Designing an antibody against a Desulfobulbus LexA family protein

How can an antibody cover nonpolar side chains while satisfying the charges and backbone groups around them? That is the problem at this site on a LexA family protein from Desulfobulbus, where hydrophobic strand residues lie beside loops rich in glutamate, aspartate and arginine.

Target sequence: MQPPTARDIEIIGRPEASAGVAVALAVASVSAGFPSPAEDYIEQALDLNDLLITNPPATFFVRVTGTSMIEAGIHPDDILAVDRSREARHGDIVIAIVNGELTVKELATTPVLRLIPRNSAYEPIVLREHDDFEIIGKVTGLVRRFR

Starting antibody Fv: VH: QVQLPESGPRLVKPSETLSLTCSVSGESINAQFVYWTWIRQHPGKGLEWIGNIQYDGDTNYSPSLKTRLTISIDTSKNQFYLRLNSATAADTAVYYCARGGYSGKKSSEGTNGLSVWGQGTTVTVSS VL: DIVMTQSPLSLPVTPGEPASISCRSSQSLVDEYGVTILDWYLQKPGQSPQLLIYLLSDRLSGVPDRFSGSGSGTYFTLKISRVEAEDVGVYYCMQGLQLPKTFGQGTKVEIK

Predicted structure:
Amino acid sequence: MQPPTARDIEIIGRPEASAGVAVALAVASVSAGFPSPAEDYIEQALDLNDLLITNPPATFFVRVTGTSMIEAGIHPDDILAVDRSREARHGDIVIAIVNGELTVKELATTPVLRLIPRNSAYEPIVLREHDDFEIIGKVTGLVRRFR
Amino acid sequence: QVQLPESGPRLVKPSETLSLTCSVSGESINAQFVYWTWIRQHPGKGLEWIGNIQYDGDTNYSPSLKTRLTISIDTSKNQFYLRLNSATAADTAVYYCARGGYSGKKSSEGTNGLSVWGQGTTVTVSS
Amino acid sequence: DIVMTQSPLSLPVTPGEPASISCRSSQSLVDEYGVTILDWYLQKPGQSPQLLIYLLSDRLSGVPDRFSGSGSGTYFTLKISRVEAEDVGVYYCMQGLQLPKTFGQGTKVEIK
Repeated sequence: MQPPTARDIEIIGRPEASAGVAVALAVASVSAGFPSPAEDYIEQALDLNDLLITNPPATFFVRVTGTSMIEAGIHPDDILAVDRSREARHGDIVIAIVNGELTVKELATTPVLRLIPRNSAYEPIVLREHDDFEIIGKVTGLVRRFR
Repeated sequence: QVQLPESGPRLVKPSETLSLTCSVSGESINAQFVYWTWIRQHPGKGLEWIGNIQYDGDTNYSPSLKTRLTISIDTSKNQFYLRLNSATAADTAVYYCARGGYSGKKSSEGTNGLSVWGQGTTVTVSS
Repeated sequence: DIVMTQSPLSLPVTPGEPASISCRSSQSLVDEYGVTILDWYLQKPGQSPQLLIYLLSDRLSGVPDRFSGSGSGTYFTLKISRVEAEDVGVYYCMQGLQLPKTFGQGTKVEIK
């Protein structure tokens, strides 16, 4: 049986530059009151691209296809925002290529370098001398659409 | 090829500061998963781990030396340093720098062990 | 600190014969993911130490296959299947699981 090269994740795109769509962010001034006009609640506009994407030229989106991270709250069909411009550190969730296979894992750098699944059914990947290893980027956001 | 020559004064007077430099060649010291390490070997004895430093300045020190020990790094010079204050005769040893960890590069030659060592420099602490 | 204890401290050998060096740790070197963080080094006369084996059993590139490492939680063995004259020197085990990293006392291997 061949291991699925991209079954853990699948690259789906990059964010596009746009004018953005600001959506009202409700401010919790409702507790004392009512009635107030809806304008009294809205102190800030929110664009989800601005919330999720710090560096658009360096950001990719991937779709999760595997289950190796379910205990970290990452499920199949989730969309992850991945930033290639930031160096990953111990404890970060990363997209990596290991020996030609794309994967999402938690990075552990001590006592030895490992890629940790957040699912007890999976084994950690311990990196050895001859392994090809590259961090594609740090996962900075997660979007899940409920149907 | 990575090389790690050590340099510094070979004679240090008691109570003065022992200072050594490790010059890294053949690889950038600015490597994310690499631990730049100091080890020493007392006359007629085994190896003692002193501490290490990463590219961003994060350090780990042997507890027995921690109060006197500073390890620092200068990525622009591709060097890292050992300073041991208040030297005593017990600090007489051969001092090595070494490279540990993993480069994180495709087709990397890194390992989790201390894969590259300097040739060592003898430091004598004596009046 | 994890104490590493080597045995024997001196090992005279005959070329062509097998040799075995043991190392014990004061506590398990197996991390929470099942990886044993134990390395072996050789310091040949007049030279700096050199890495032979890392992560219990992984041989560094260029190290002859006559060297092998094995062990369990607290007991570890370096074996040389057929000793050669170039194998003389002092062998050290080292644990990397906890800081400070600590070495065994060394095993001096020399030709009879």

Numbering is sequential along each chain. Antibody residues are marked heavy or light, and all others belong to the target. The structures and binding effects are computational estimates that only experiments could confirm. Each mutant is built on and compared with the reference, the best design so far, initially the starting antibody.

Mutant 1. What do heavy F33I and heavy Y102F do? Prediction: the mutant ranks worse. In CDR-H1, isoleucine touches the same target residues as the larger ring: L107, T109, L113, F133 and I135. In CDR-H3, phenylalanine keeps L113 and F133 but loses L127 and the hydrogen bond to the D131 backbone. Looser hydrophobic packing may be the cause, though neither mutation is isolated.

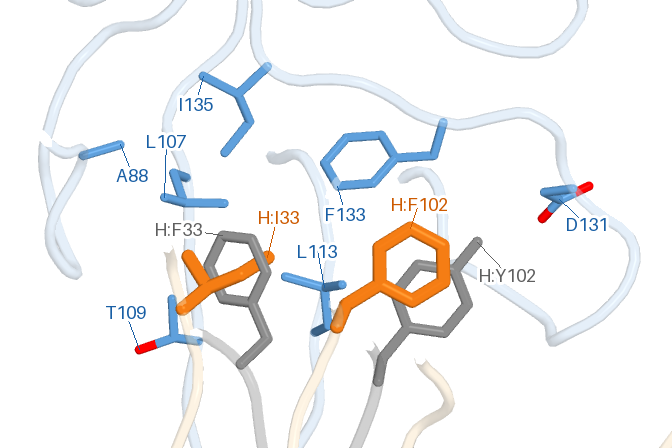
Heavy F33I and Y102F near target L107, L113, F133 and I135, with old side chains gray, new ones orange and target residues blue. Each close-up shows one of several predicted models, with close polar atoms joined by dashes; the description keeps to bonds found in a majority of the models.

Mutant 2. How do light Y33L and light D58H fare? Prediction: they come out far behind. Leucine in CDR-L1 still meets target R114, I116 and P124, but without a flat aromatic face. Histidine in CDR-L2 stays against R128 but gives up the aspartate's salt bridge. Losing the ring, the charge or both could explain the large drop.

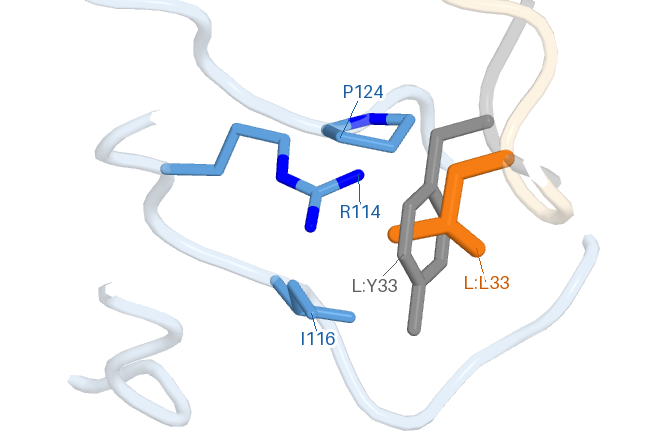
Light Y33L beside target R114, I116 and P124.

Mutant 3. What follows from heavy K106D and heavy S108Q in CDR-H3? Prediction: the ranking is about the same, so the reference stays. The lysine rests against target D132, whereas aspartate, which shares that residue's charge, finds no lasting partner. Glutamine only grazes E129, H130 and D132, much as serine grazes E129. The lysine contact appears dispensable.

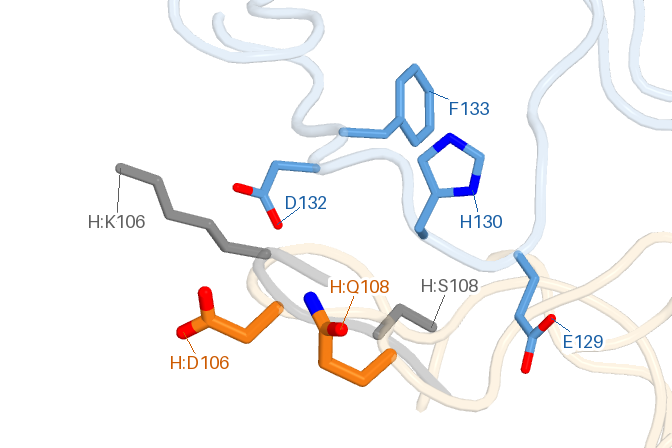
Heavy K106D and S108Q with target E129, H130 and D132.

Mutant 4. What about heavy K106R with heavy S107G? Prediction: the mutant is roughly level with the reference and is not kept. Arginine trades packing against target D132 for a salt bridge to E134, and the glycine backbone gains a hydrogen bond to D132. However, heavy E109 now approaches the like-charged E129, and heavy T111 loses contact with that residue, possibly offsetting the gains.

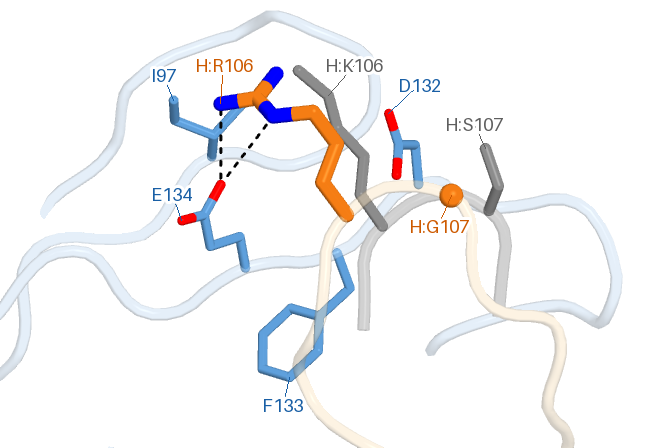
Heavy K106R and S107G near target D132, F133 and E134.

Mutant 5. How does heavy Y102F perform alongside light D31H? Prediction: the pair underperforms in silico. Phenylalanine lies against target L113, L127 and R128, without the tyrosine's F133 contact or D131 backbone bond. In CDR-L1, histidine touches P111 instead of forming a salt bridge with R114. That lost charge pair is a plausible cost, although the two effects cannot be separated.

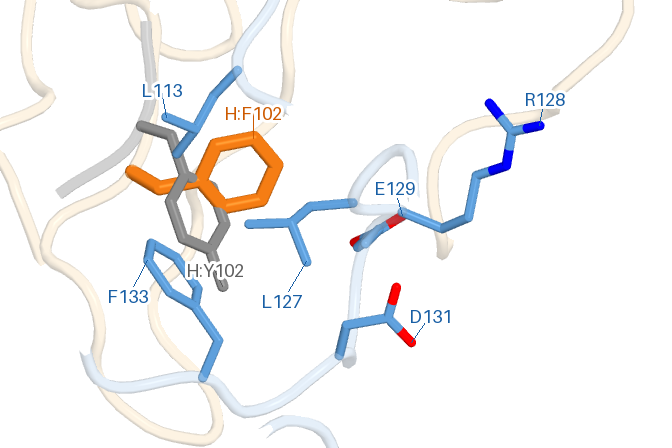
Heavy Y102F among target L113, L127, R128, D131 and F133.

Mutant 6. Where do heavy Y55S and heavy E109Q leave the design? Prediction: about where it stands, with the reference unchanged. Serine in CDR-H2 loses the tyrosine's packing and hydrogen bond with target E87, while heavy 109 in CDR-H3 has no stable contact in either form. The E87 interaction from this position therefore seems nonessential.

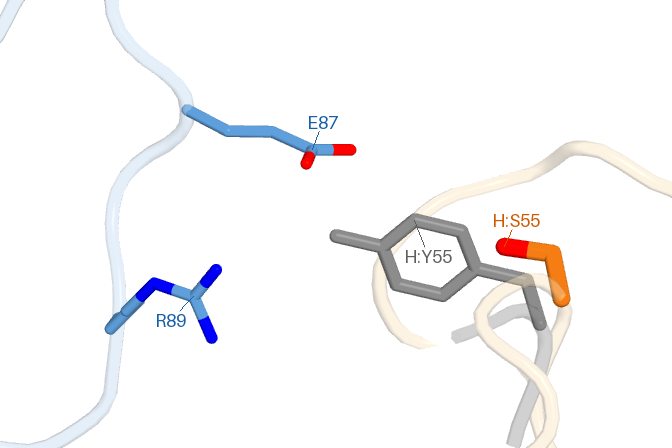
Heavy Y55S with target E87 and R89.

Mutant 7. What is the effect of heavy Y55H and heavy N112Q? Prediction: the mutant comes out ahead and becomes the reference. Histidine preserves the hydrogen bond to target E87. In CDR-H3, glutamine keeps the asparagine's bonds to the L113 and L127 backbone and extends its packing from V112 to L113 as well. The extra methylene may improve the fit, but either mutation could supply the gain.

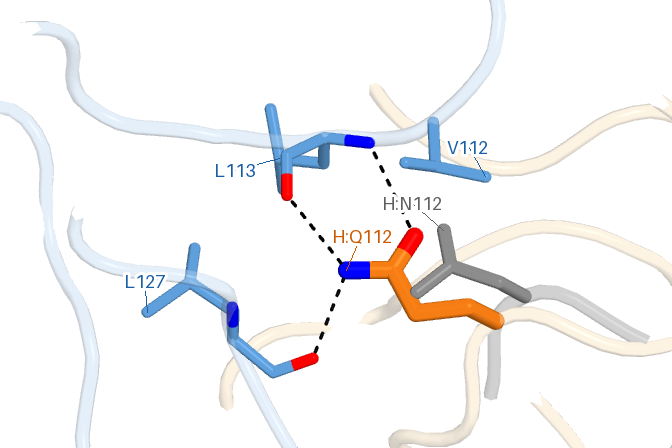
Heavy N112Q beside target V112, L113 and L127.

Mutant 8. How do heavy Y102L and heavy S108T compare with this reference? Prediction: they rank about equally and are not adopted. Leucine holds target L113 and L127 while giving up F133 and the D131 backbone bond, and threonine loses only a glancing contact with E129. This suggests that heavy 102 can manage without a ring or hydroxyl.

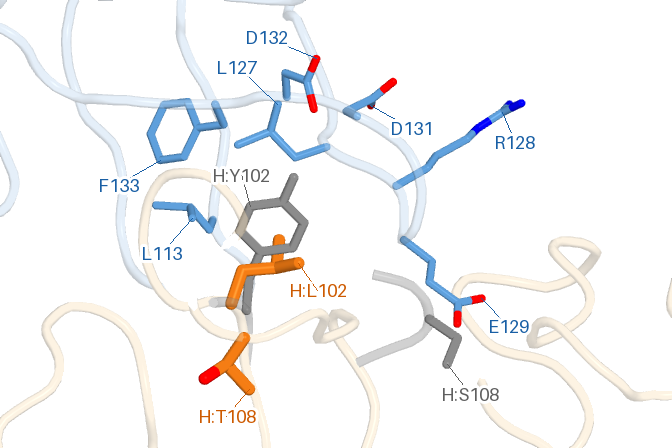
Heavy Y102L and S108T near target L113, L127, E129 and F133.

Mutant 9. What happens with heavy Y102G and light Y33F? Prediction: the design falls behind. Glycine has no side chain to cover target L113, L127 and F133, and the position loses all stable contact. The light-chain phenylalanine still meets R114, I116 and P124. The uncovered hydrophobic patch is the likelier cause, though the missing light-chain hydroxyl may contribute.

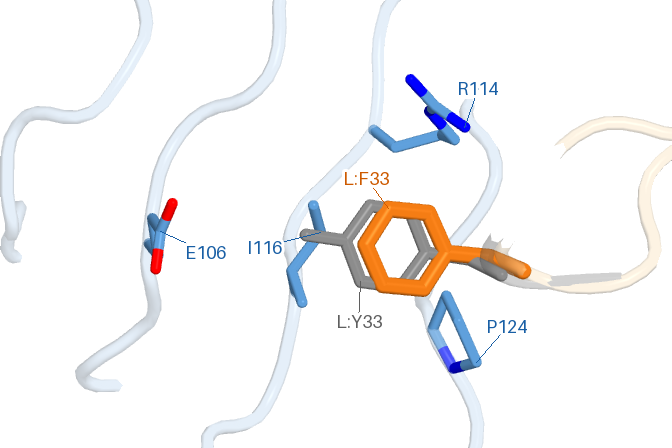
Light Y33F with target R114, I116 and P124.

Mutant 10. How does heavy Y102L fare when paired with light S61H? Prediction: it is a near tie, and the reference stands. Leucine again retains only target L113 and L127. In CDR-L2, histidine keeps the serine's hydrogen bonds to E129 and exchanges the bond to H130 for packing against both residues, apparently an even trade.

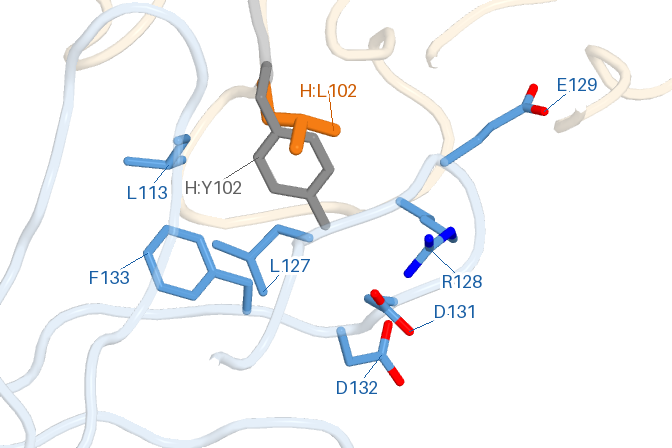
Heavy Y102L among target L113, L127, D131 and F133.

Mutant 11. What comes of heavy G110D and light V35A? Prediction: little changes, and neither is kept. Heavy 110 in CDR-H3 only brushes target E129 as either residue. In CDR-L1, valine skims R114 and V126, and alanine just R114. Such marginal contacts may explain the tolerance for an added charge and a smaller side chain.

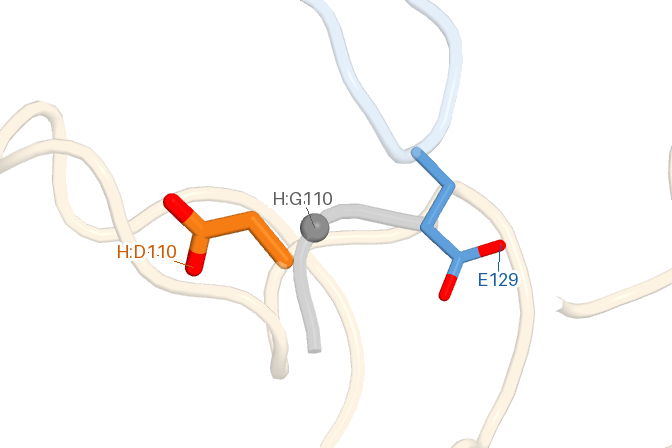
Heavy G110D near target E129.

Mutant 12. Where do heavy E109K and light I37V place? Prediction: this mutant outperforms the reference in silico and replaces it. Lysine, like the glutamate before it, has no stable target partner, and valine in CDR-L1 keeps the isoleucine's contacts with P111 and V112. These direct contacts do not explain the gain. Elsewhere, heavy Y102 leaves F133 and moves its hydrogen bonding from the D131 backbone to that of L127 and R128, while heavy G104 gains a backbone-to-backbone bond with I135. A resettled CDR-H3, or a charge better suited to the acidic target loop, may be responsible.

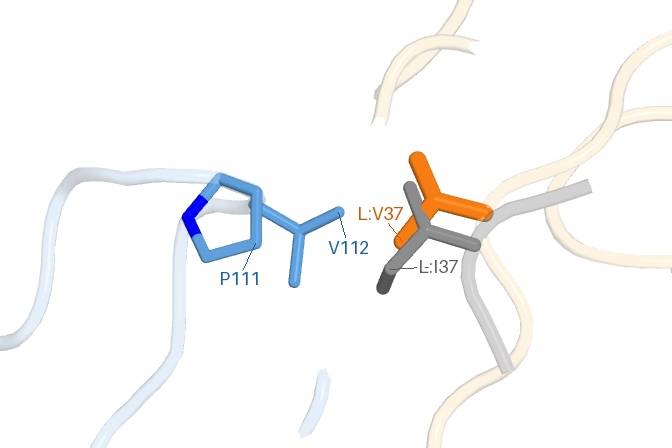
Light I37V beside target P111 and V112.

Mutant 13. What do two lysines, heavy Q32K and light L60K, bring? Prediction: a worse ranking. The CDR-H1 glutamine lies against target E87 and bonds to the A88 backbone, while the CDR-L2 leucine rests on E129. The lysines hardly reach these partners, and the heavy G104 bond to I135 also disappears. Positive charge near glutamates seems a poor substitute for fitted contacts.

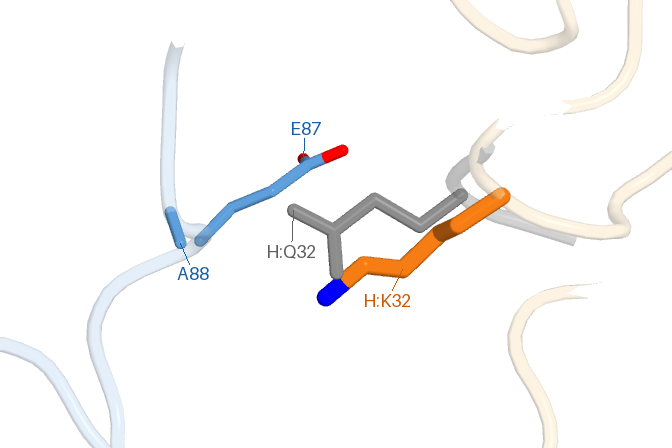
Heavy Q32K with target E87 and A88.

Mutant 14. What results from the reversion heavy Q112N together with light Y33E? Prediction: the mutant underperforms in silico. Asparagine keeps the backbone bonds but leans on target V112 rather than L113. Glutamate retains I116 yet loses R114 and P124, forming no salt bridge with the arginine. Reduced packing at either position could account for the decline.

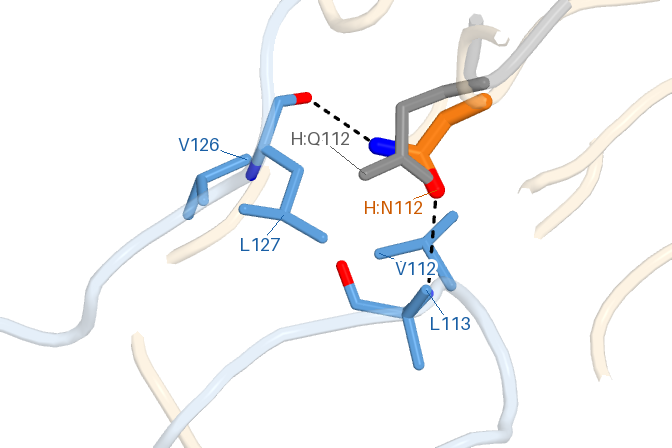
Heavy Q112N near target V112, L113 and L127.

The best design overall is mutant 12, which carries heavy Y55H, heavy E109K, heavy N112Q and light I37V and comes out far ahead of the start in the prediction.

Final sequence: VH: QVQLPESGPRLVKPSETLSLTCSVSGESINAQFVYWTWIRQHPGKGLEWIGNIQHDGDTNYSPSLKTRLTISIDTSKNQFYLRLNSATAADTAVYYCARGGYSGKKSSKGTQGLSVWGQGTTVTVSS VL: DIVMTQSPLSLPVTPGEPASISCRSSQSLVDEYGVTVLDWYLQKPGQSPQLLIYLLSDRLSGVPDRFSGSGSGTYFTLKISRVEAEDVGVYYCMQGLQLPKTFGQGTKVEIK

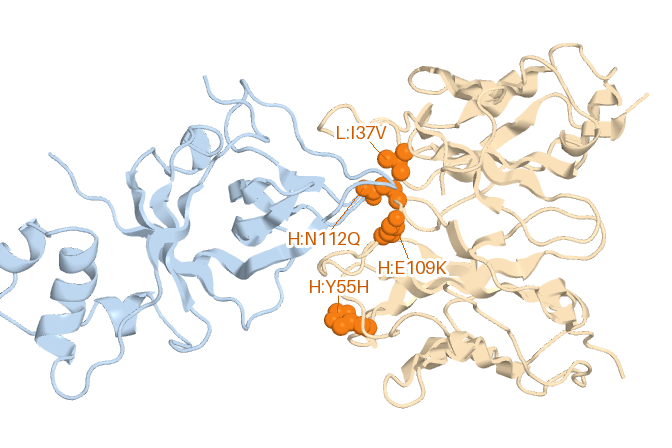
The final complex, with the target pale blue, the antibody pale orange and side chains that differ from the start as orange spheres.

What does this target want from a binder? The predictions favor hydrophobic cover combined with hydrogen bonds to the target backbone. Aromatic heavy F33 covers L107, L113, F133 and I135. Heavy 102 suits a bulky side chain against L113 and L127, with leucine comparable to tyrosine. The amide of heavy Q112 bonds to the backbone of those same leucines and is favored together with heavy H55, just as heavy K109 is favored together with light V37.

Around this core, the predictions favor an aromatic light Y33 against R114, I116 and P124, an acidic light D31 paired with R114, a hydrogen-bonding heavy Q32 at A88 and a nonpolar light L60 against E129. Heavy 106, 108 and 110 appear tolerant. Because the mutations come in pairs, the cautions are inferences: avoid shrinking either chain's aromatic residue 33, stripping heavy 102 to glycine, replacing light D31 or light D58 with histidine, or trading a fitted side chain for a charge merely because an opposite charge lies nearby.